User: The target is a type III secretion system chaperone from Enterobacterales.

Target sequence: MLYSETVEKLAEFYPLHPIQSDGHSHSTWFIPENHSLPLTLVWGDEKKDGISAILALGRFPEELDGKIPLELLTINLMMAASGGPKFSYSRSSSMLTLISPLSSSLIEDSNIYAIRDAINALIDKSHQARLHMENEGIKLSENQE

Starting minibinder: RRTRLQRIVINLAHVMVMLKNTPEEREAFKRSILRYIKYEAKKSGEDAKEVERLFMKWLKRLQ

Here is the predicted structure of the unmutated complex.
Amino acid sequence: MLYSETVEKLAEFYPLHPIQSDGHSHSTWFIPENHSLPLTLVWGDEKKDGISAILALGRFPEELDGKIPLELLTINLMMAASGGPKFSYSRSSSMLTLISPLSSSLIEDSNIYAIRDAINALIDKSHQARLHMENEGIKLSENQE
Amino acid sequence: RRTRLQRIVINLAHVMVMLKNTPEEREAFKRSILRYIKYEAKKSGEDAKEVERLFMKWLKRLQ
């Protein structure tokens, strides 16, 4: 399934907003229901792999003790074993994210429901991650109203 | 106190800076966000120009 076909079919499930860029990666984004942070679908290189789903969780607060980054890396190890989404941190924006690769085999198989399920699982995991952060006393920016 | 749309556009500015993009891709993302603001502000009754100004202010601050 071509990327454009995948996005077109996914628009049946999500209010996708296109990012039009000539000749390169196509990206799209939406704000999940009851969220204030975007989920972005970024198309990888045609030679490599399909789409990465990137869900922003909020801005990491200024300097906390280093135990928290180690916990996130530990969770990533468990996620690698199960193929689940992984935490990532951006220094330039202080943004904590969850990233889920959508393999090219999923896209080529034209299994739109499996792709939807992976996106929904990413959204569900973000709720769990936010609860975990709150239980650790960490308040990510924009998790408030 | 900020509205939901105002919080969203601040978050979008952070995500836009977070993603590694060529200048062309970054401009395309900005256009997509500005179009979104116009549409959503109309639906919510908010002033689109005020929301756009907030987004651009944060985008400039973060760059």

Advisor: Every structure and binding outcome here comes from prediction, with nothing measured.

User: The first mutant has R7F and N11S. In the binder's first helix, Arg7 only grazes the target, while Asn11 hydrogen-bonds to target Ser36 and Arg59 and rests against Leu37. Do these changes hurt predicted binding?

Advisor: Yes, predicted binding suffers badly, and no reliable complex emerges. Serine may be too short for asparagine's hydrogen bonds, though R7F could also contribute. The starting design remains the current lead.

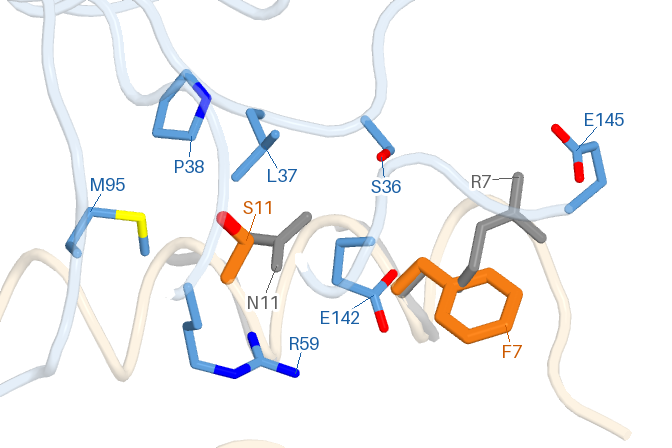
R7F and N11S overlaid on the starting pose near target Ser36 and Arg59, with old side chains gray, new ones orange and target residues blue. Each close-up shows one of several predicted models, with close polar atoms joined by dashes; a bond that most other predictions lack is treated as absent in the text.

User: Are L12I and V15S likely to be harmful? Binder Leu12 sits against target Trp29 and Pro38, and Val15 also touches that proline.

Advisor: Yes, likely very harmful, with no dependable binding mode. Serine brings a hydroxyl to a nonpolar patch and isoleucine branches closer to the backbone, so either might spoil the fit.

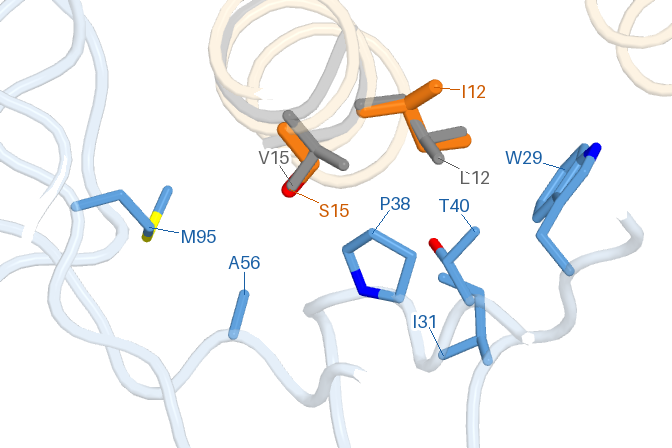
V15S and L12I near target Trp29, Ile31 and Pro38.

User: Do R4H, R7P and M18R compromise recognition? Binder Arg4 hydrogen-bonds to the backbone of target His35, Arg7 is peripheral, and Met18 lies against target Ser90, Met95 and Thr97.

Advisor: Yes, predicted recognition is severely compromised, and the binder docks differently. Its His4 has no stable partner, Pro7 meets target Val42, Ser52 and Ile54, and Arg18 moves to target Trp29, Ile31 and Pro38. Proline may distort the first helix, but its effect isn't isolated.

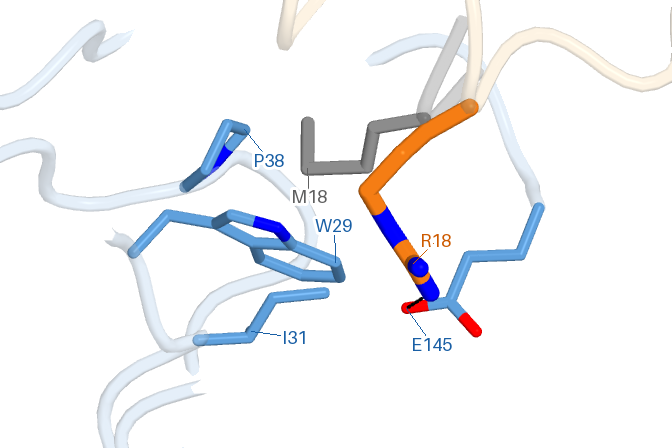
M18R near target Trp29, Ile31 and Pro38, with the binders superimposed.

User: Take R4Q, N11Q and E24D. Binder Arg4 and Asn11 bond to the target's His35–Ser36 loop, and Glu24, in the second helix, sits near the like-charged target Asp22. Is modelled binding compromised relative to the current lead?

Advisor: Yes, heavily, by prediction, and the binder finds no convincing placement. Glutamine keeps asparagine's amide but may hold it too far out, while aspartate leaves the charge clash unresolved.

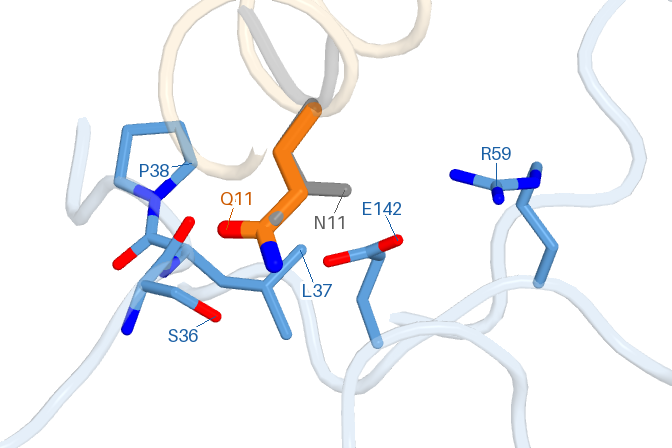
N11Q overlaid on the starting pose near target Ser36, Leu37 and Arg59.

User: Is the binder predicted to bind better or worse after N11T, F29V and S32W? Besides Asn11's loop bonds, these affect Phe29, which lies on target Ile19 and Trp29, and Ser32, which hydrogen-bonds to target Trp29 and the Pro18 backbone.

Advisor: Far worse, the prediction suggests, with no trustworthy pose. Threonine lacks the amide, valine covers less surface, and tryptophan may crowd the serine's spot. Any of these could be responsible.

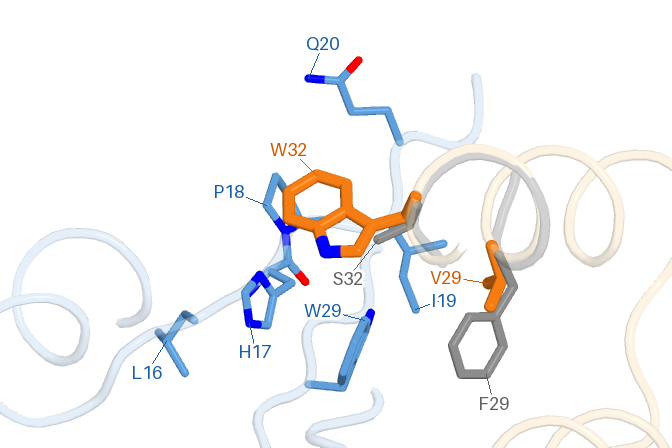
S32W and F29V overlaid on the starting pose near target Pro18, Ile19 and Trp29.

User: Binder Leu12 nestles against target Trp29 and Pro38. Is L12F alone expected to hurt binding?

Advisor: Yes, the predicted loss is large, and docking becomes uncertain. Phenylalanine is also hydrophobic, so shape probably matters here: a broad, rigid ring may not fit where leucine does.

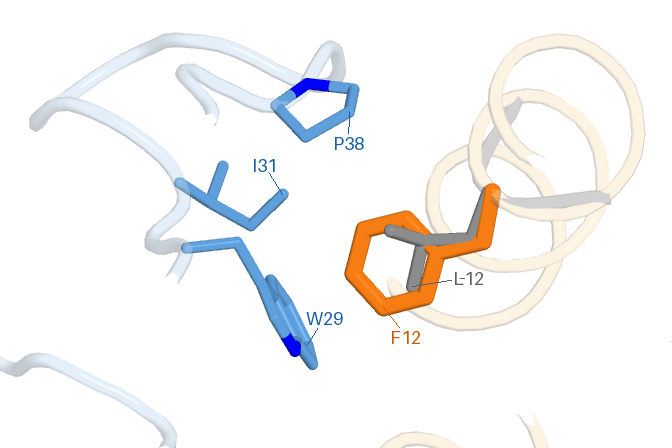
L12F overlaid on the starting pose near target Trp29, Ile31 and Pro38.

User: Are H14R and M18A likely to be harmful? Binder His14 touches target Arg59, Ser93 and Met95, and Met18 shares that methionine.

Advisor: Yes, likely very harmful. Neither new residue holds a lasting contact, and binder Asn11 loses its bond to target Arg59. Repulsion between the arginines is plausible, though the two changes aren't separated.

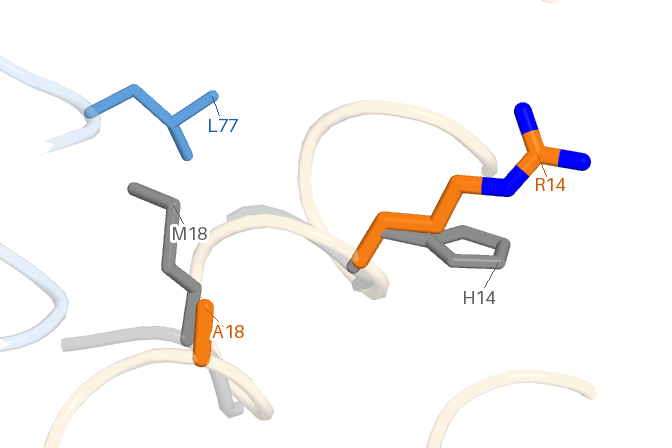
M18A and H14R with the binders superimposed and target Leu77 drawn.

User: Do R7M and I33K compromise recognition? Binder Arg7 brushes target Ser36, Glu142 and Gln144, and Ile33 skims target Trp29.

Advisor: Yes, recognition is predicted to fall sharply, leaving no credible complex. Such light contacts don't explain that, although lysine might disturb the binder's own packing.

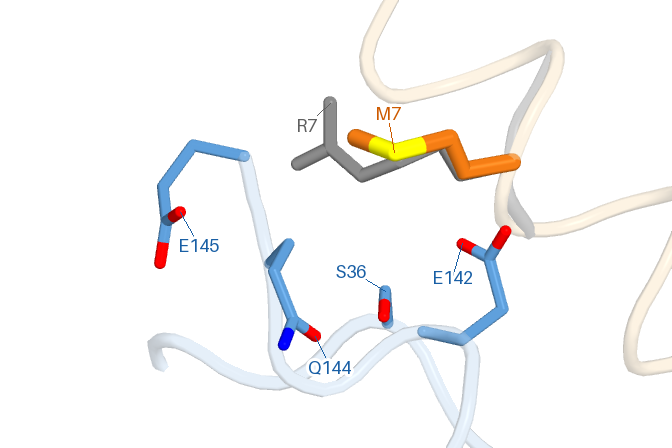
R7M overlaid on the starting pose near target Ser36, Glu142 and Gln144.

User: Do L12N and E25A compromise computed binding relative to the current lead? Binder Leu12 covers target Trp29 and Pro38, while Glu25 hardly reaches target Ile19, Ser21 and Ser25.

Advisor: Yes, severely in the prediction, which settles on no clear pose. Asparagine is about leucine's size but polar, so it probably suits this patch poorly. E25A may contribute too.

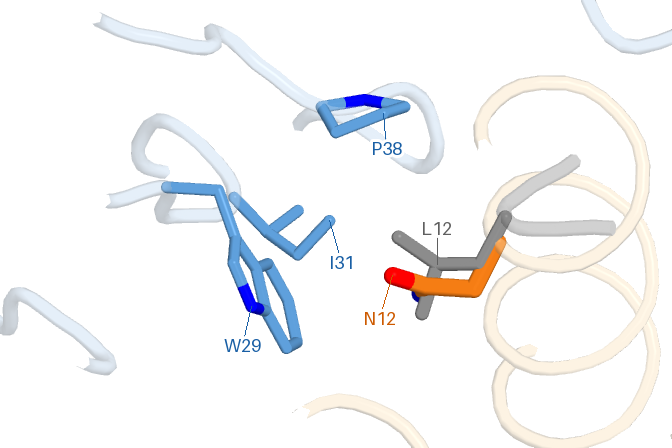
L12N overlaid on the starting pose near target Trp29 and Pro38.

User: Would predicted binding be better or worse after N11R and F29V? Binder Asn11 bonds to target Ser36 and Arg59, and Phe29 leans on target Ile19 and Trp29.

Advisor: Much worse, as modelled, and the placement is unreliable. A long, positive side chain near target Arg59 may be unwelcome, and valine offers less hydrophobic surface than the ring.

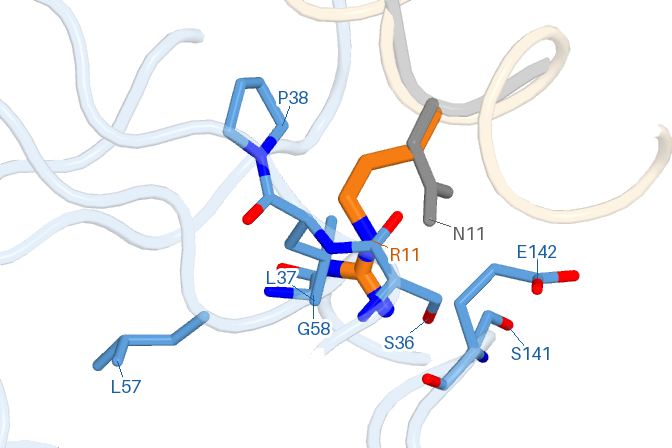
N11R overlaid on the starting pose near target Ser36, Leu37 and Glu142.

User: Do H14L and S32T hurt predicted binding? Binder His14 lies against target Arg59, Ser93 and Met95, and Ser32 bonds to target Pro18 and Trp29.

Advisor: Yes, expected binding drops steeply, without a well-defined complex. Leucine gives up a flat ring, and threonine's extra methyl may misalign the hydroxyl. Which matters more is unclear.

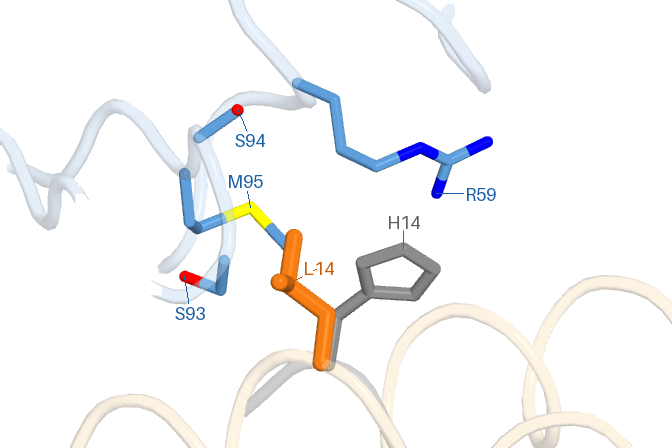
H14L overlaid on the starting pose near target Arg59, Ser93 and Met95.

User: Are R7S, I8L and M18K likely to be harmful? Binder Arg7 is at the edge, Ile8 touches target Ile31 and Ser36, and Met18 meets target Ser90, Met95 and Thr97.

Advisor: Yes, likely very harmful, and no pose stands out. Lysine may bury a charge among uncharged neighbors, or leucine may pack differently from isoleucine. The starting design is still the current lead.

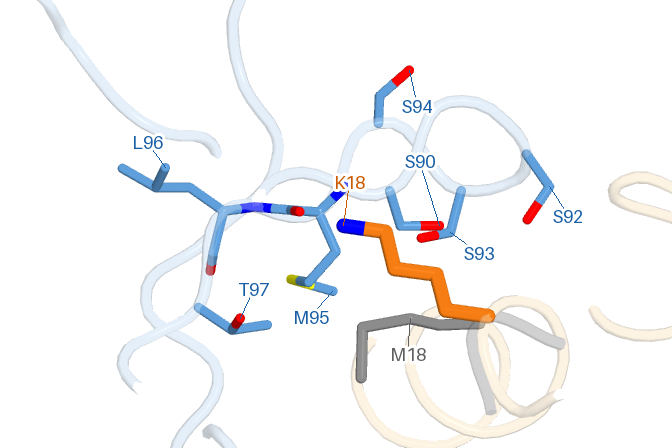
M18K overlaid on the starting pose near target Ser90, Met95 and Thr97.

User: Do H14Y and E24K compromise recognition? Binder His14 rests on target Arg59, Ser93 and Met95, and Glu24 faces target Asp22.

Advisor: No, predicted recognition improves, and this mutant becomes the current lead. Binder Tyr14 keeps histidine's partners, while Lys24 forms a salt bridge with target Asp22 and touches Ser21. Binder Asn11 loses its bond to target Arg59, so that bond seems dispensable. Turning repulsion into attraction probably helps, as may the larger ring, but neither change is tested alone.

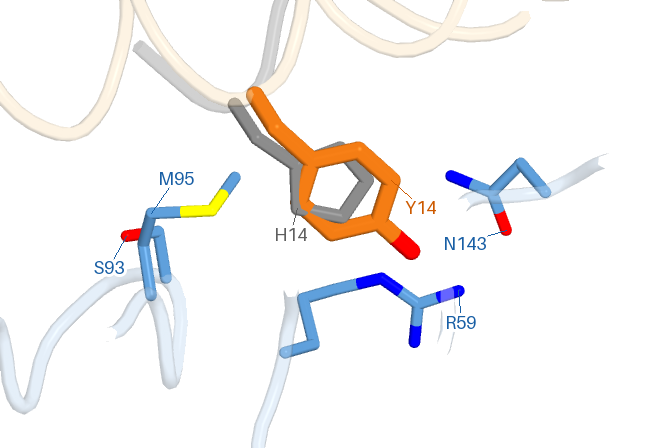
H14Y near target Arg59, Ser93 and Met95.

User: Do R4N and L19F compromise modelled binding relative to this current lead? Binder Arg4 bonds to the target His35 backbone, and Leu19 only grazes target Thr40 and Ile54.

Advisor: Yes, predicted binding is far weaker. Binder Phe19 does settle against target Thr40 and Ile54, and the Val17 backbone and Thr22 gain hydrogen bonds. However, Asn4 holds nothing consistently, the Lys24 salt bridge breaks, and Glu25 nears target Asp22. Binder Tyr14 also leaves target Met95, and Phe29 leaves target Ile19. The bulkier ring may shift the binder, or asparagine may be too short to anchor it.

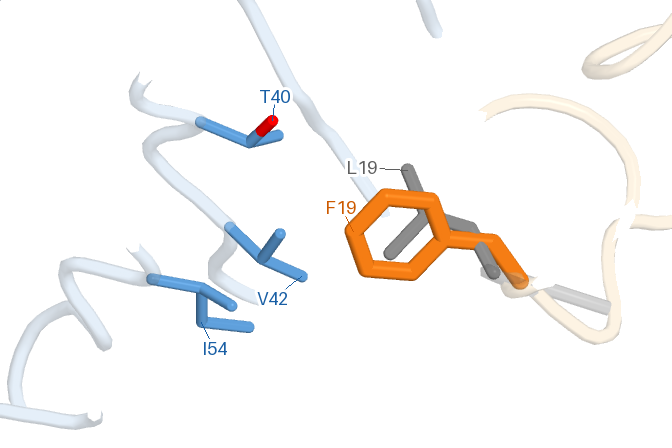
L19F near target Thr40, Val42 and Ile54.

User: Binder Phe55, in the third helix, has no regular contact with the target. Would expected binding be better or worse after F55L?

Advisor: Better, by prediction, and the change joins H14Y and E24K in the current lead. Leucine stays off the target too, so contacts don't explain the gain. Perhaps the binder's helices pack more comfortably.

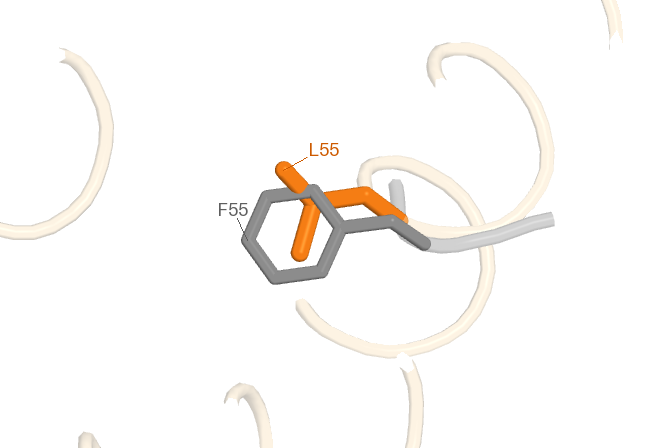
F55L, with no target residue close enough to draw.

User: Are Y14R and W58E expected to hurt binding? Binder Tyr14 now hydrogen-bonds to target Arg59 and packs against it and Ser93, while Trp58 has no stable target contact.

Advisor: Yes, predicted binding is hurt badly. Binder Arg14 touches target Arg59 and Met95, bringing like charges together, and Glu58 stays off the target. Binder Ser32 loses its bond to target Pro18, and Phe29 slips off target Ile19. Repulsion would fit the earlier H14R mutant too, though losing tryptophan might destabilize the fold.

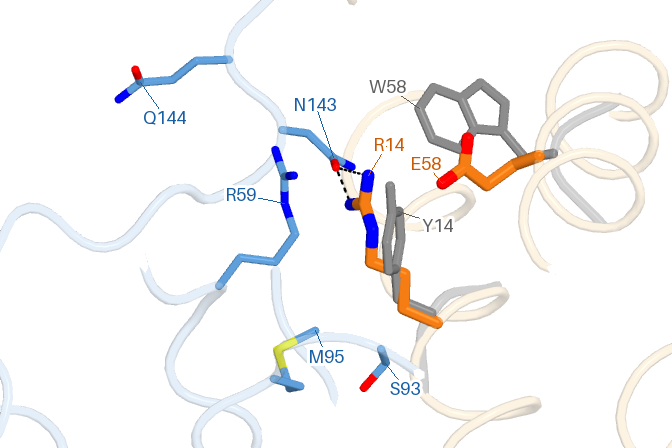
Y14R and W58E with target Arg59, Ser93 and Met95.

User: Is L34I likely to be harmful? Binder Leu34, in the second helix, makes no sustained target contact.

Advisor: Yes, likely harmful, though less drastically, and the current lead stands. Isoleucine doesn't engage the target either, so the interface offers no explanation. Its lower helix preference might matter.

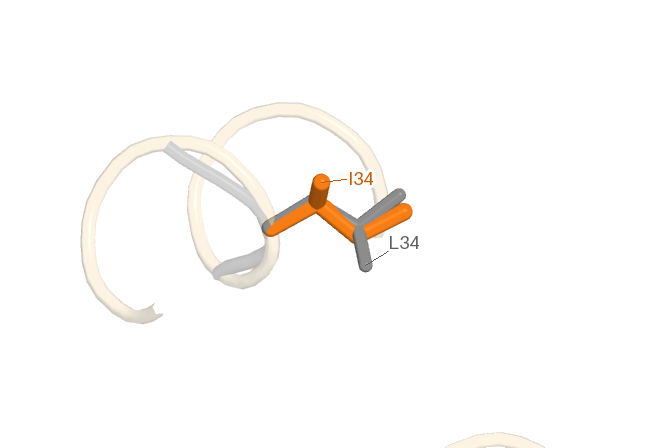
L34I, with no target residue near enough to show.

User: Do M18A, Y39E and K49E compromise recognition? Binder Met18 packs against target Ser90, Met95 and Thr97, while Tyr39 and Lys49 have no consistent target partners.

Advisor: No, predicted recognition improves, making this the current lead. Binder Ala18 only brushes target Ser90, Ser92, Ser93 and Met95, Glu39 grazes target His17, and Glu49 stays clear. Binder Leu19 gains packing on target Ile54, while Lys24 leaves target Ser21. The smaller residue may let the helix settle closer, though credit can't be assigned. Alanine is tolerated here, which points toward arginine as the trouble in the H14R and M18A mutant.

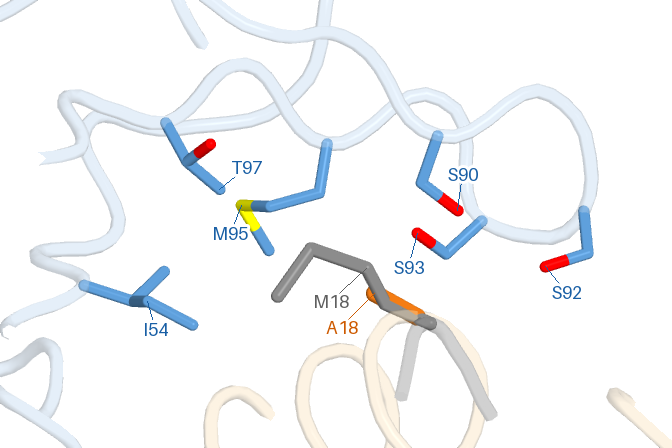
M18A near target Ser90, Ser92, Ser93 and Met95.

User: Which design is best overall, and what does this target want?

Advisor: The best carries H14Y, M18A, E24K, Y39E, K49E and F55L. It is predicted to bind far better than the start, with a confidently modelled interface.

Final sequence: RRTRLQRIVINLAYVMVALKNTPKEREAFKRSILRYIKEEAKKSGEDAEEVERLLMKWLKRLQ

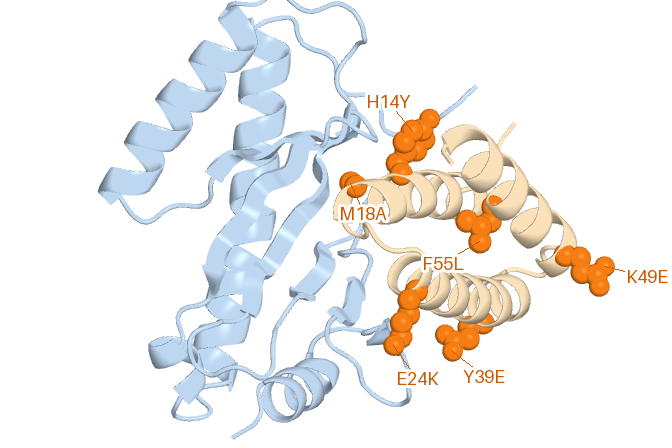
The final complex, with the target pale blue, the binder pale orange and side chains that differ from the start as orange spheres.

The predictions favor a closely fitted hydrophobic center: binder Leu12 on target Trp29 and Pro38, Val15 on Pro38, and Ile8 on target Ile31. From the second helix, binder Phe29 and Tyr36 also meet target Trp29.

Around this center they favor short polar side chains, with binder Asn11 bonding to target Ser36, and Ser32 to target Trp29 and the Pro18 backbone. Binder Arg4 reaches the target His35 backbone, and Arg7 bonds to target Asn143. They also favor tyrosine at binder position 14 beside target Arg59, and lysine at 24 opposite target Asp22. Position 18 can be small.

They disfavor a ring at binder position 12, positive charge at 14 or 18, and replacing Asn11, although only the first is tested alone. Positions away from the target need care too, since even modest swaps at 34 and 55 move predicted binding in opposite directions.